The binder covered a surface made of helices and loops on a DUF222 domain-containing protein from Nocardia, where hydrophobic side chains lie among charged ones. All structures and binding outcomes were computed, not measured.

Target sequence: MTASYTADELRTLLETGAAAADSRYQRAAIHLLNFTELPGRTALNAYIETDTVTIDGRDVRAAWIRDWDGMGRLENLGYLSGGEERLVRRAASMAHGSPVDLCATLSSLGHAHARRVLEAVAICLGADEYYDITPTPALLENQRFEEQLLAGELSRRGLGPDGQPVPNPQSGETE

Starting minibinder, 65 residues: MFPMERLLKAGQEFEDTLGEEDKAIFDRAFAAIVHQVVDEGDKPVEDYSDEELKEVIKKYFEKYL

Each round mutated the parent, the best binder so far.

Round 1 made P44E and Y60F. The binder's loop residue Pro44 had packed on target Ser108, while Tyr60, in its third helix, had no steady contact. The predicted effect on binding was neutral, and the parent was kept. Glu44 lay against target Gly110 and Phe60 made no lasting contact, suggesting that little was at stake in this pose.

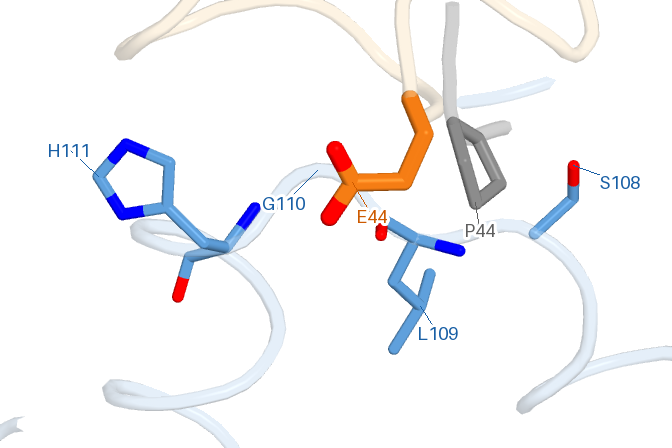
P44E near target Ser108 and Gly110, with the old side chain gray, the new one orange and target residues blue. These views use one predicted model apiece and draw its polar contacts as dashes; some don't hold up in repeat predictions, and the text doesn't count them.

Round 2 made K43R and K59A, replacing lysines that packed on target Ser108 and Tyr79, respectively. Neither parent nor variant was the better predicted binder, so the parent stayed. Arg43 kept the charge and the contact, whereas Ala59 lost Tyr79, apparently at little cost.

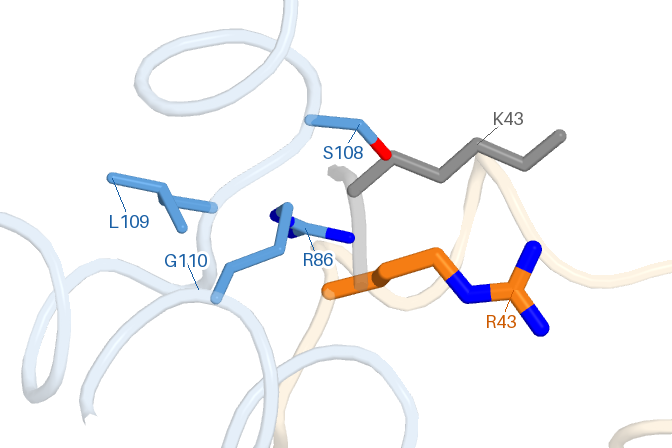
K43R near target Arg86 and Ser108.

Round 3 changed the second helix with D27L, A31K and E40F. Asp27 had formed a salt bridge with target Arg157 and touched Leu159, Ala31 had touched Leu154, and Glu40 had made a backbone hydrogen bond with His113. Predicted recognition of the target improved, and the variant became the parent. Leu27 packed on target Arg157 and Leu159, while Lys31 added Gly163 and a hydrogen bond to the Pro161 backbone. Phe40 settled against target Phe35, Thr36 and Glu84, with backbone bonds to Ser81 and Gly83. Extra nonpolar packing probably helped, though no mutation was isolated.

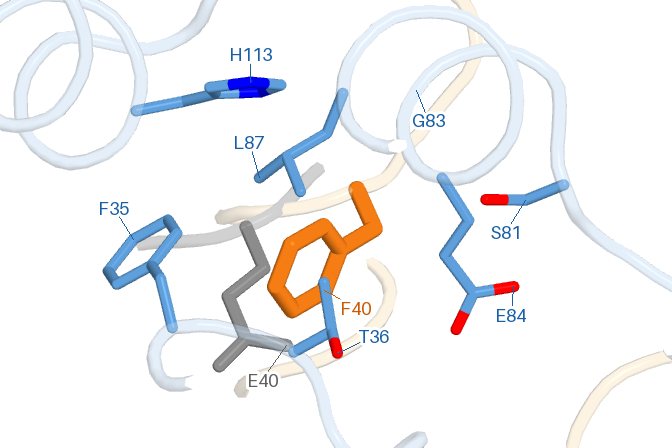
E40F among target Phe35, Thr36, Ser81, Gly83 and Glu84.

Round 4 evaluated E15W and F30E. Glu15, in the first helix, had formed a salt bridge with target Arg157, and Phe30 had packed on Glu153, Leu154, Arg157 and Leu159. The pair badly hurt predicted binding and was dropped. The model could not place this binder reliably, perhaps because an ion pair was gone and a charge had replaced a ring beside leucines.

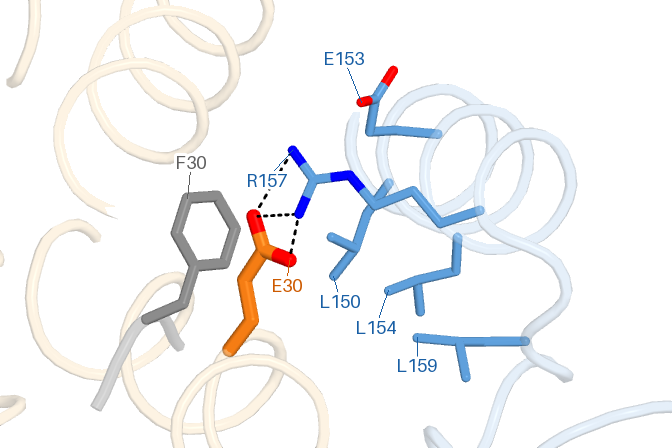
F30E with target Glu153, Leu154, Arg157 and Leu159.

Round 5 combined L8F, Q12F and F40L. Leu8 had packed on target Leu149, Leu150 and Glu153, Gln12 had hydrogen-bonded to Arg156 and Arg157, and Phe40 had occupied the site by target Phe35. This binder was predicted to underperform the parent and was set aside. Phe8 and Leu40 kept their partners, but Phe12 only packed on target Glu153 and Arg157. Lost hydrogen bonds or the smaller side chain at 40 may have been responsible.

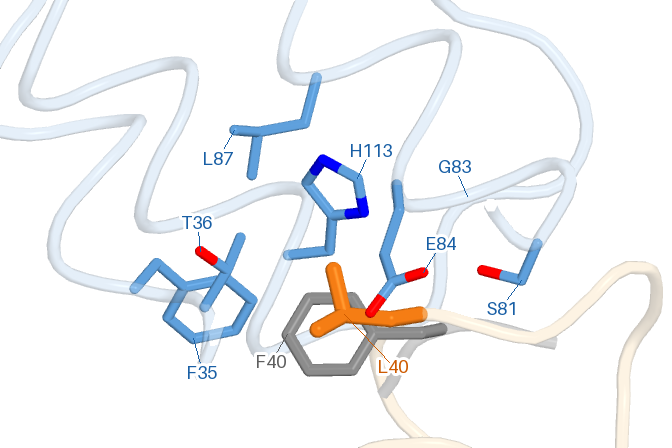
F40L beside target Phe35, Thr36 and Glu84.

Round 6 made H35R and Y60F. The binder's His35 had packed on target Leu150, and Tyr60 by now packed on and hydrogen-bonded to Ser81. The predicted effect was favorable, and both mutations were carried forward. Arg35 formed a salt bridge with target Glu147, while Phe60 still packed on Ser81. The new ion pair was a plausible cause, although Y60F was not tested alone.

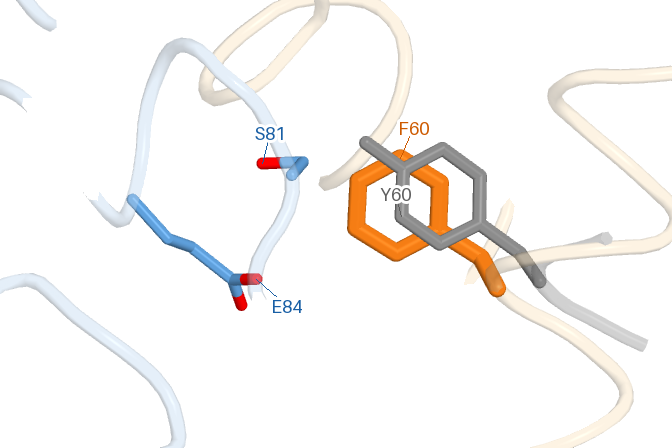
Y60F beside target Ser81 and Glu84.

Round 7 paired L8F, at the contact with target Leu149, Leu150 and Glu153, with S49T, at a loop position without steady contact. Of the two designs, the parent was the better predicted binder and was retained. Phe8 kept its packing and added a backbone hydrogen bond with target Arg157, which Gln12 stopped bonding to. Thr49 gained no partner, and the contacts offered no clear explanation.

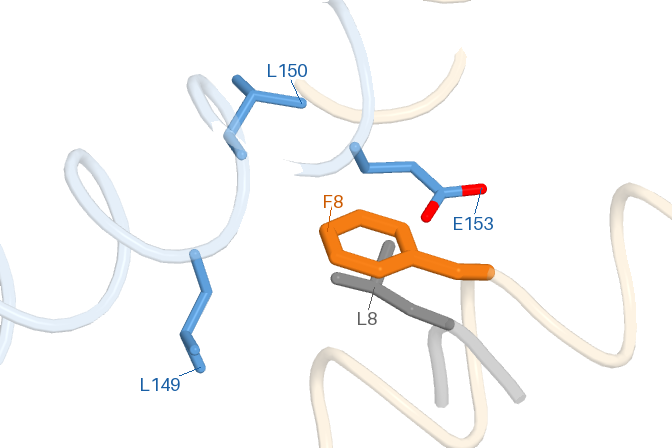
L8F against target Leu149, Leu150 and Glu153.

Round 8 made E15L, F40M and K43S. Glu15 had paired with target Arg157, Phe40 had packed around Phe35, and Lys43 had grazed Ser108. Predicted recognition was far poorer, and the parent stood. Met40 still occupied the site, reaching target Leu87 and His113, but Leu15 and Ser43 made only marginal contact. Losing the salt bridge and the rigid ring could both have mattered.

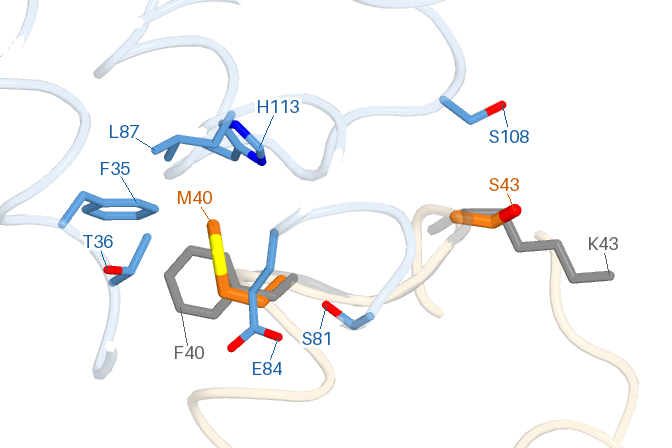
F40M and K43S near target Phe35, Glu84, Leu87 and Ser108.

Round 9 evaluated F2T, K31P and F40D. Phe2 had packed on target Phe145, Lys31 had bonded to the Pro161 backbone, and Phe40 had lain against Phe35 and Glu84. The set sharply hurt predicted binding and was discarded. Thr2 and Asp40 hardly reached the target, and Pro31 lost the hydrogen bond. Proline tends to disrupt helices, and aspartate probably suited neither target Phe35 nor the acidic Glu84.

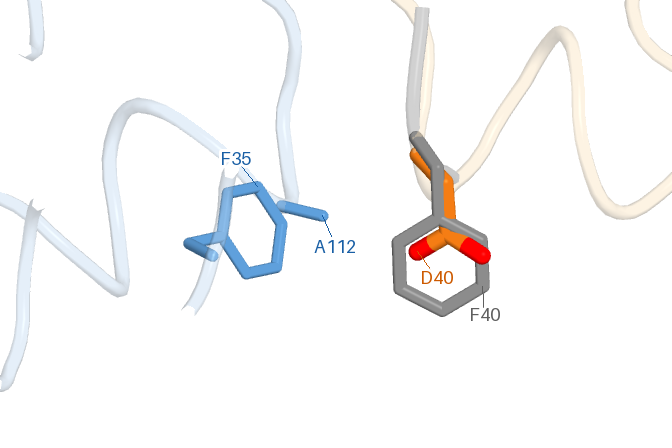
F40D near target Phe35 and Ala112, with the old binder laid onto the new pose.

Round 10 restored three starting residues through K31A, F40E and F60Y, at contacts with the target's Pro161 loop, Phe35 site and Ser81, respectively. This binder was predicted to underperform the parent by a wide margin and was dropped. Ala31 kept only target Leu154, Glu40 just brushed His113, and Tyr60 had no steady partner. An acid at 40 again left the site empty, a likely contributor.

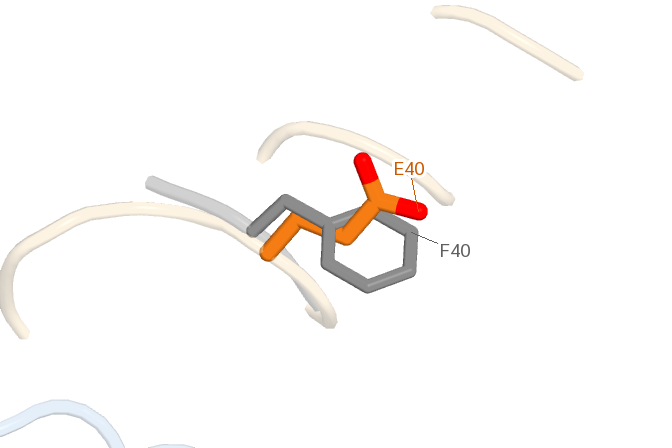
F40E with the old binder laid onto the new pose and no target residue close enough to draw.

Round 11 combined L8F with V56I. Leu8 had packed on target Leu149, Leu150 and Glu153, and Val56, in the third helix, had no lasting contact. The predicted effect was favorable, making this the new parent. Phe8 kept the same partners, and Ile56 lightly touched target Tyr79 and Ser81. These contacts explained little, and since L8F had also appeared in two poorer variants, the gain could not be assigned to it.

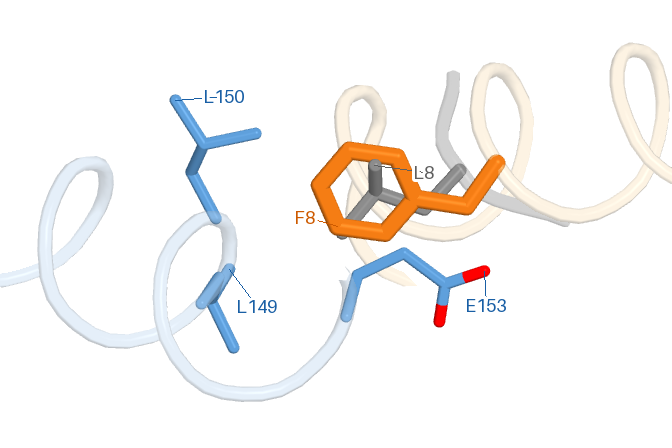
L8F with target Leu149, Leu150 and Glu153.

Round 12 made M4K and F8N. Met4 had packed on target Glu146, and Phe8 on Leu149, Leu150 and Glu153. Of the two designs, the parent was by far the better predicted binder and was kept. No reliable pose emerged for the variant, probably because polar side chains removed the first helix's hydrophobic contact surface.

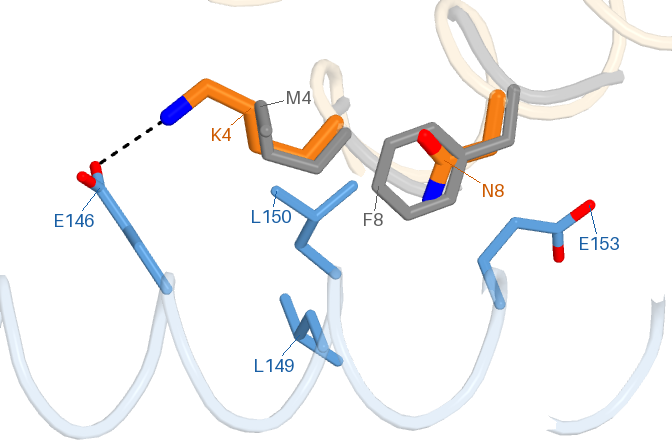
F8N and M4K with target Glu146, Leu149, Leu150 and Glu153.

Round 13 made R28Q and K59A. Arg28 had packed on target Pro165 and made a backbone hydrogen bond with Gln164, while Lys59 had packed on Tyr79. Predicted recognition was much poorer, so neither was adopted. Gln28 kept both contacts, and Ala59 lost Tyr79. That loss had been tolerated in round 2, so the contacts left the drop unexplained, though removing two positive charges may have contributed.

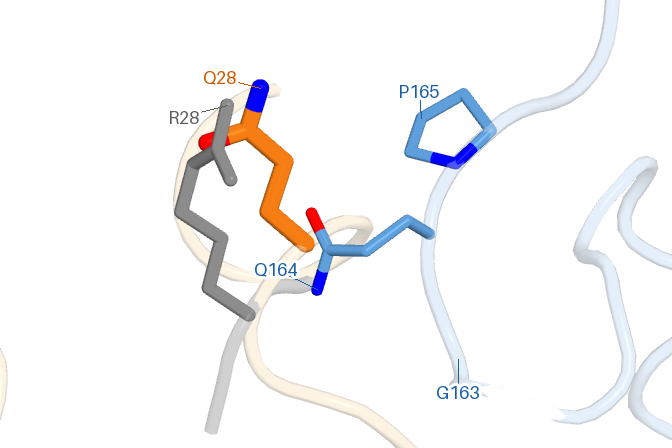
R28Q beside target Gln164 and Pro165.

Round 14 evaluated F2M, F8Y and Q12F. Phe2 had touched target Phe145, Phe8 had covered Leu149 and Leu150, and Gln12 had hydrogen-bonded to Arg156. Together the mutations greatly hurt predicted binding and were dropped. Met2 and Tyr8 kept their packing, and Tyr8 bonded to the target's Glu146 backbone, but Phe12 merely packed on Arg157. As in round 5, losing a polar partner for the target's arginines may have been costly.

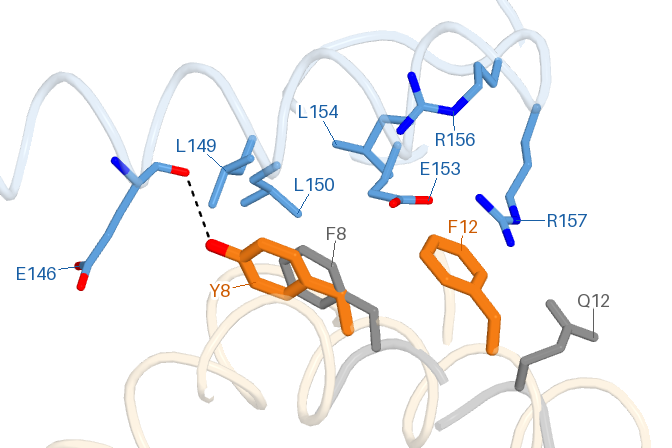
F8Y and Q12F near target Glu146, Leu149, Leu150, Arg156 and Arg157.

Round 15 made Q12E and E15L, replacing the partners of target Arg156 and Arg157. This binder was predicted to fall far short of the parent, which stayed. The pose shifted, and both new residues only grazed target Arg157. An acid at 12 apparently could not stand in for the salt bridge from 15.

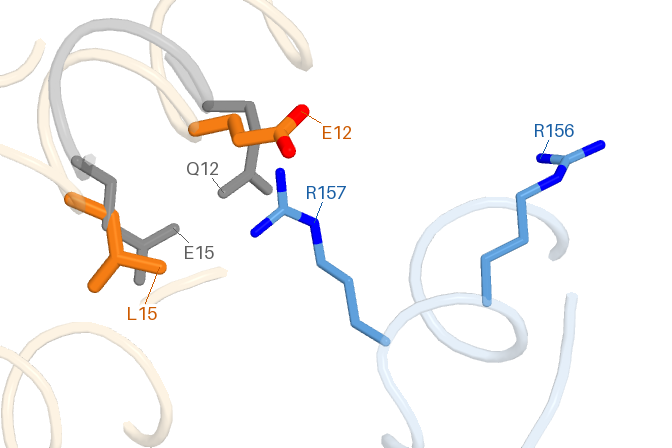
Q12E and E15L near target Arg156 and Arg157.

Round 16 combined F26W, F40Q and K63D. Phe26 had brushed target Arg157, and Phe40 had filled the Phe35 site. Lys63 had contacted target Arg41 and Tyr79 and formed a salt bridge with Glu84. The predicted effect was strongly unfavorable, and the parent was retained. Trp26 remained peripheral, Gln40 made only faint contacts, and Asp63 had no steady ones. Lost packing and a charge reversal near target Glu84 were likely causes.

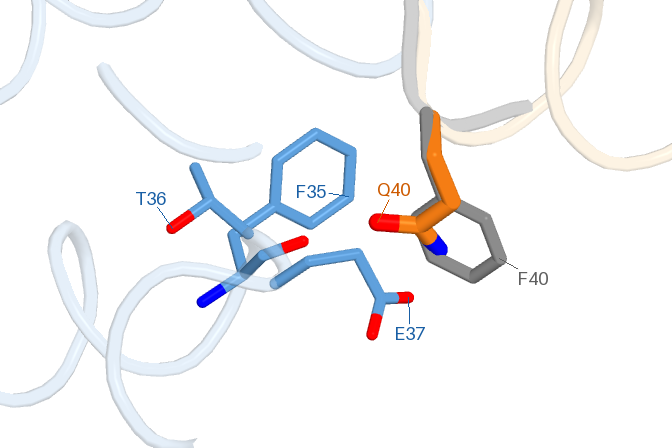
F40Q near target Phe35, Thr36 and Glu37, with the old binder laid onto the new pose.

Round 17 made Q12D, V38I and K63Y. Gln12 had bonded to target Arg156, Val38 had grazed Gly110, and Lys63 had engaged Arg41, Tyr79 and Glu84. Neither design was clearly the better predicted binder, so the parent stayed. Asp12 formed salt bridges with target Arg156 and Arg157 but approached the like-charged Glu153, effects that may have cancelled. Ile38 remained marginal, while Tyr63 kept the packing and hydrogen-bonded to target Arg41, Glu84 and the Tyr79 backbone.

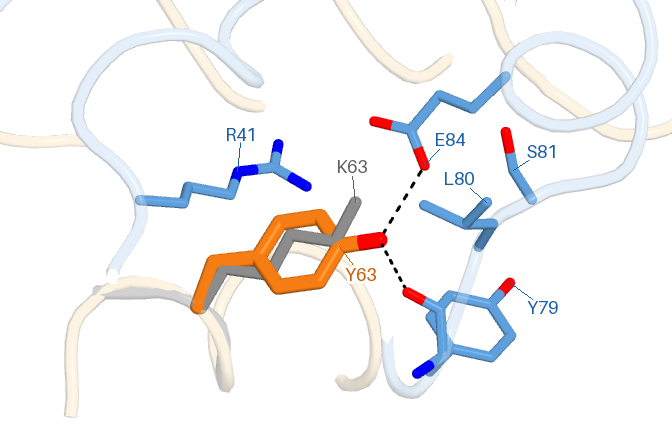
K63Y among target Arg41, Tyr79 and Glu84.

Round 18 paired F8R, at the contact with target Leu149, Leu150 and Glu153, with K63Y, at the contact with Arg41, Tyr79 and Glu84. Predicted recognition was far poorer, and the variant was dropped. Arg8 formed a salt bridge with target Glu153 but left both leucines and neared the like-charged Arg156. Tyr63 kept target Arg41 and Glu84. Since K63Y had been tolerated in round 17, lost hydrophobic packing at 8 was the likelier cause.

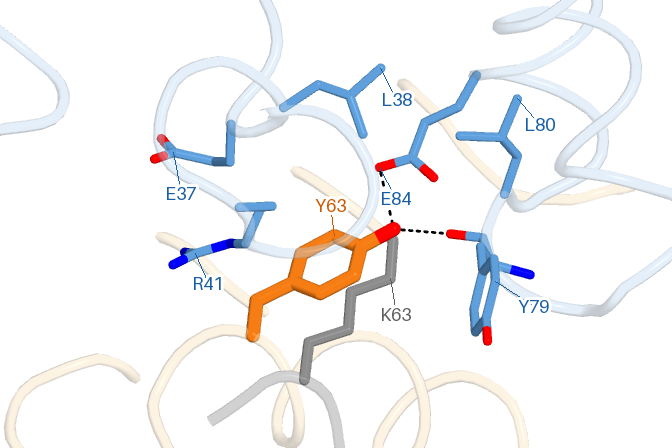
K63Y near target Arg41, Tyr79 and Glu84.

The best design came from round 11 and carried L8F, D27L, A31K, H35R, E40F, V56I and Y60F. It was predicted to bind far better than the start, with a confidently modelled interface.

Final sequence: MFPMERLFKAGQEFEDTLGEEDKAIFLRAFKAIVRQVVDFGDKPVEDYSDEELKEIIKKFFEKYL

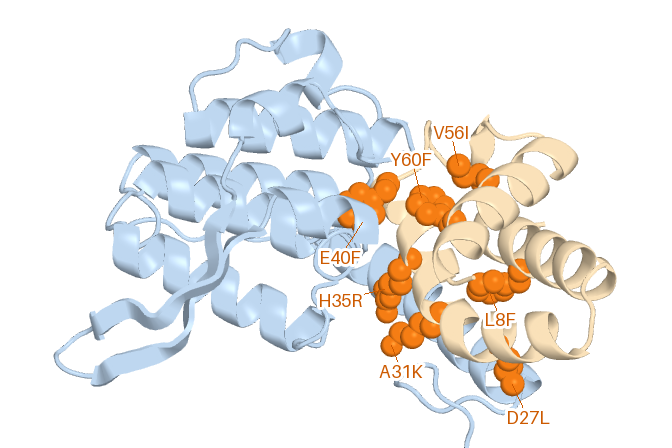
The final complex, with the target pale blue, the binder pale orange and side chains that differ from the start as orange spheres.

Although mutations were always tested in groups, the predictions favored three hydrophobic anchors on the binder: Phe40 against target Phe35, Thr36 and Glu84, phenylalanine or leucine at 8 over Leu149 and Leu150, and Phe30 against Leu154 and Leu159. Around these, they favored Glu15 opposite target Arg157, glutamine or aspartate at 12 near Arg156, Arg35 opposite Glu147, Leu27 on Leu159, Lys31 reaching the Pro161 backbone, and lysine or tyrosine at 63 by Glu84. They weighed against polar or charged side chains at the anchors, leucine or methionine at 40, hydrophobic ones at 12 or 15, proline at 31 and an acid at 63.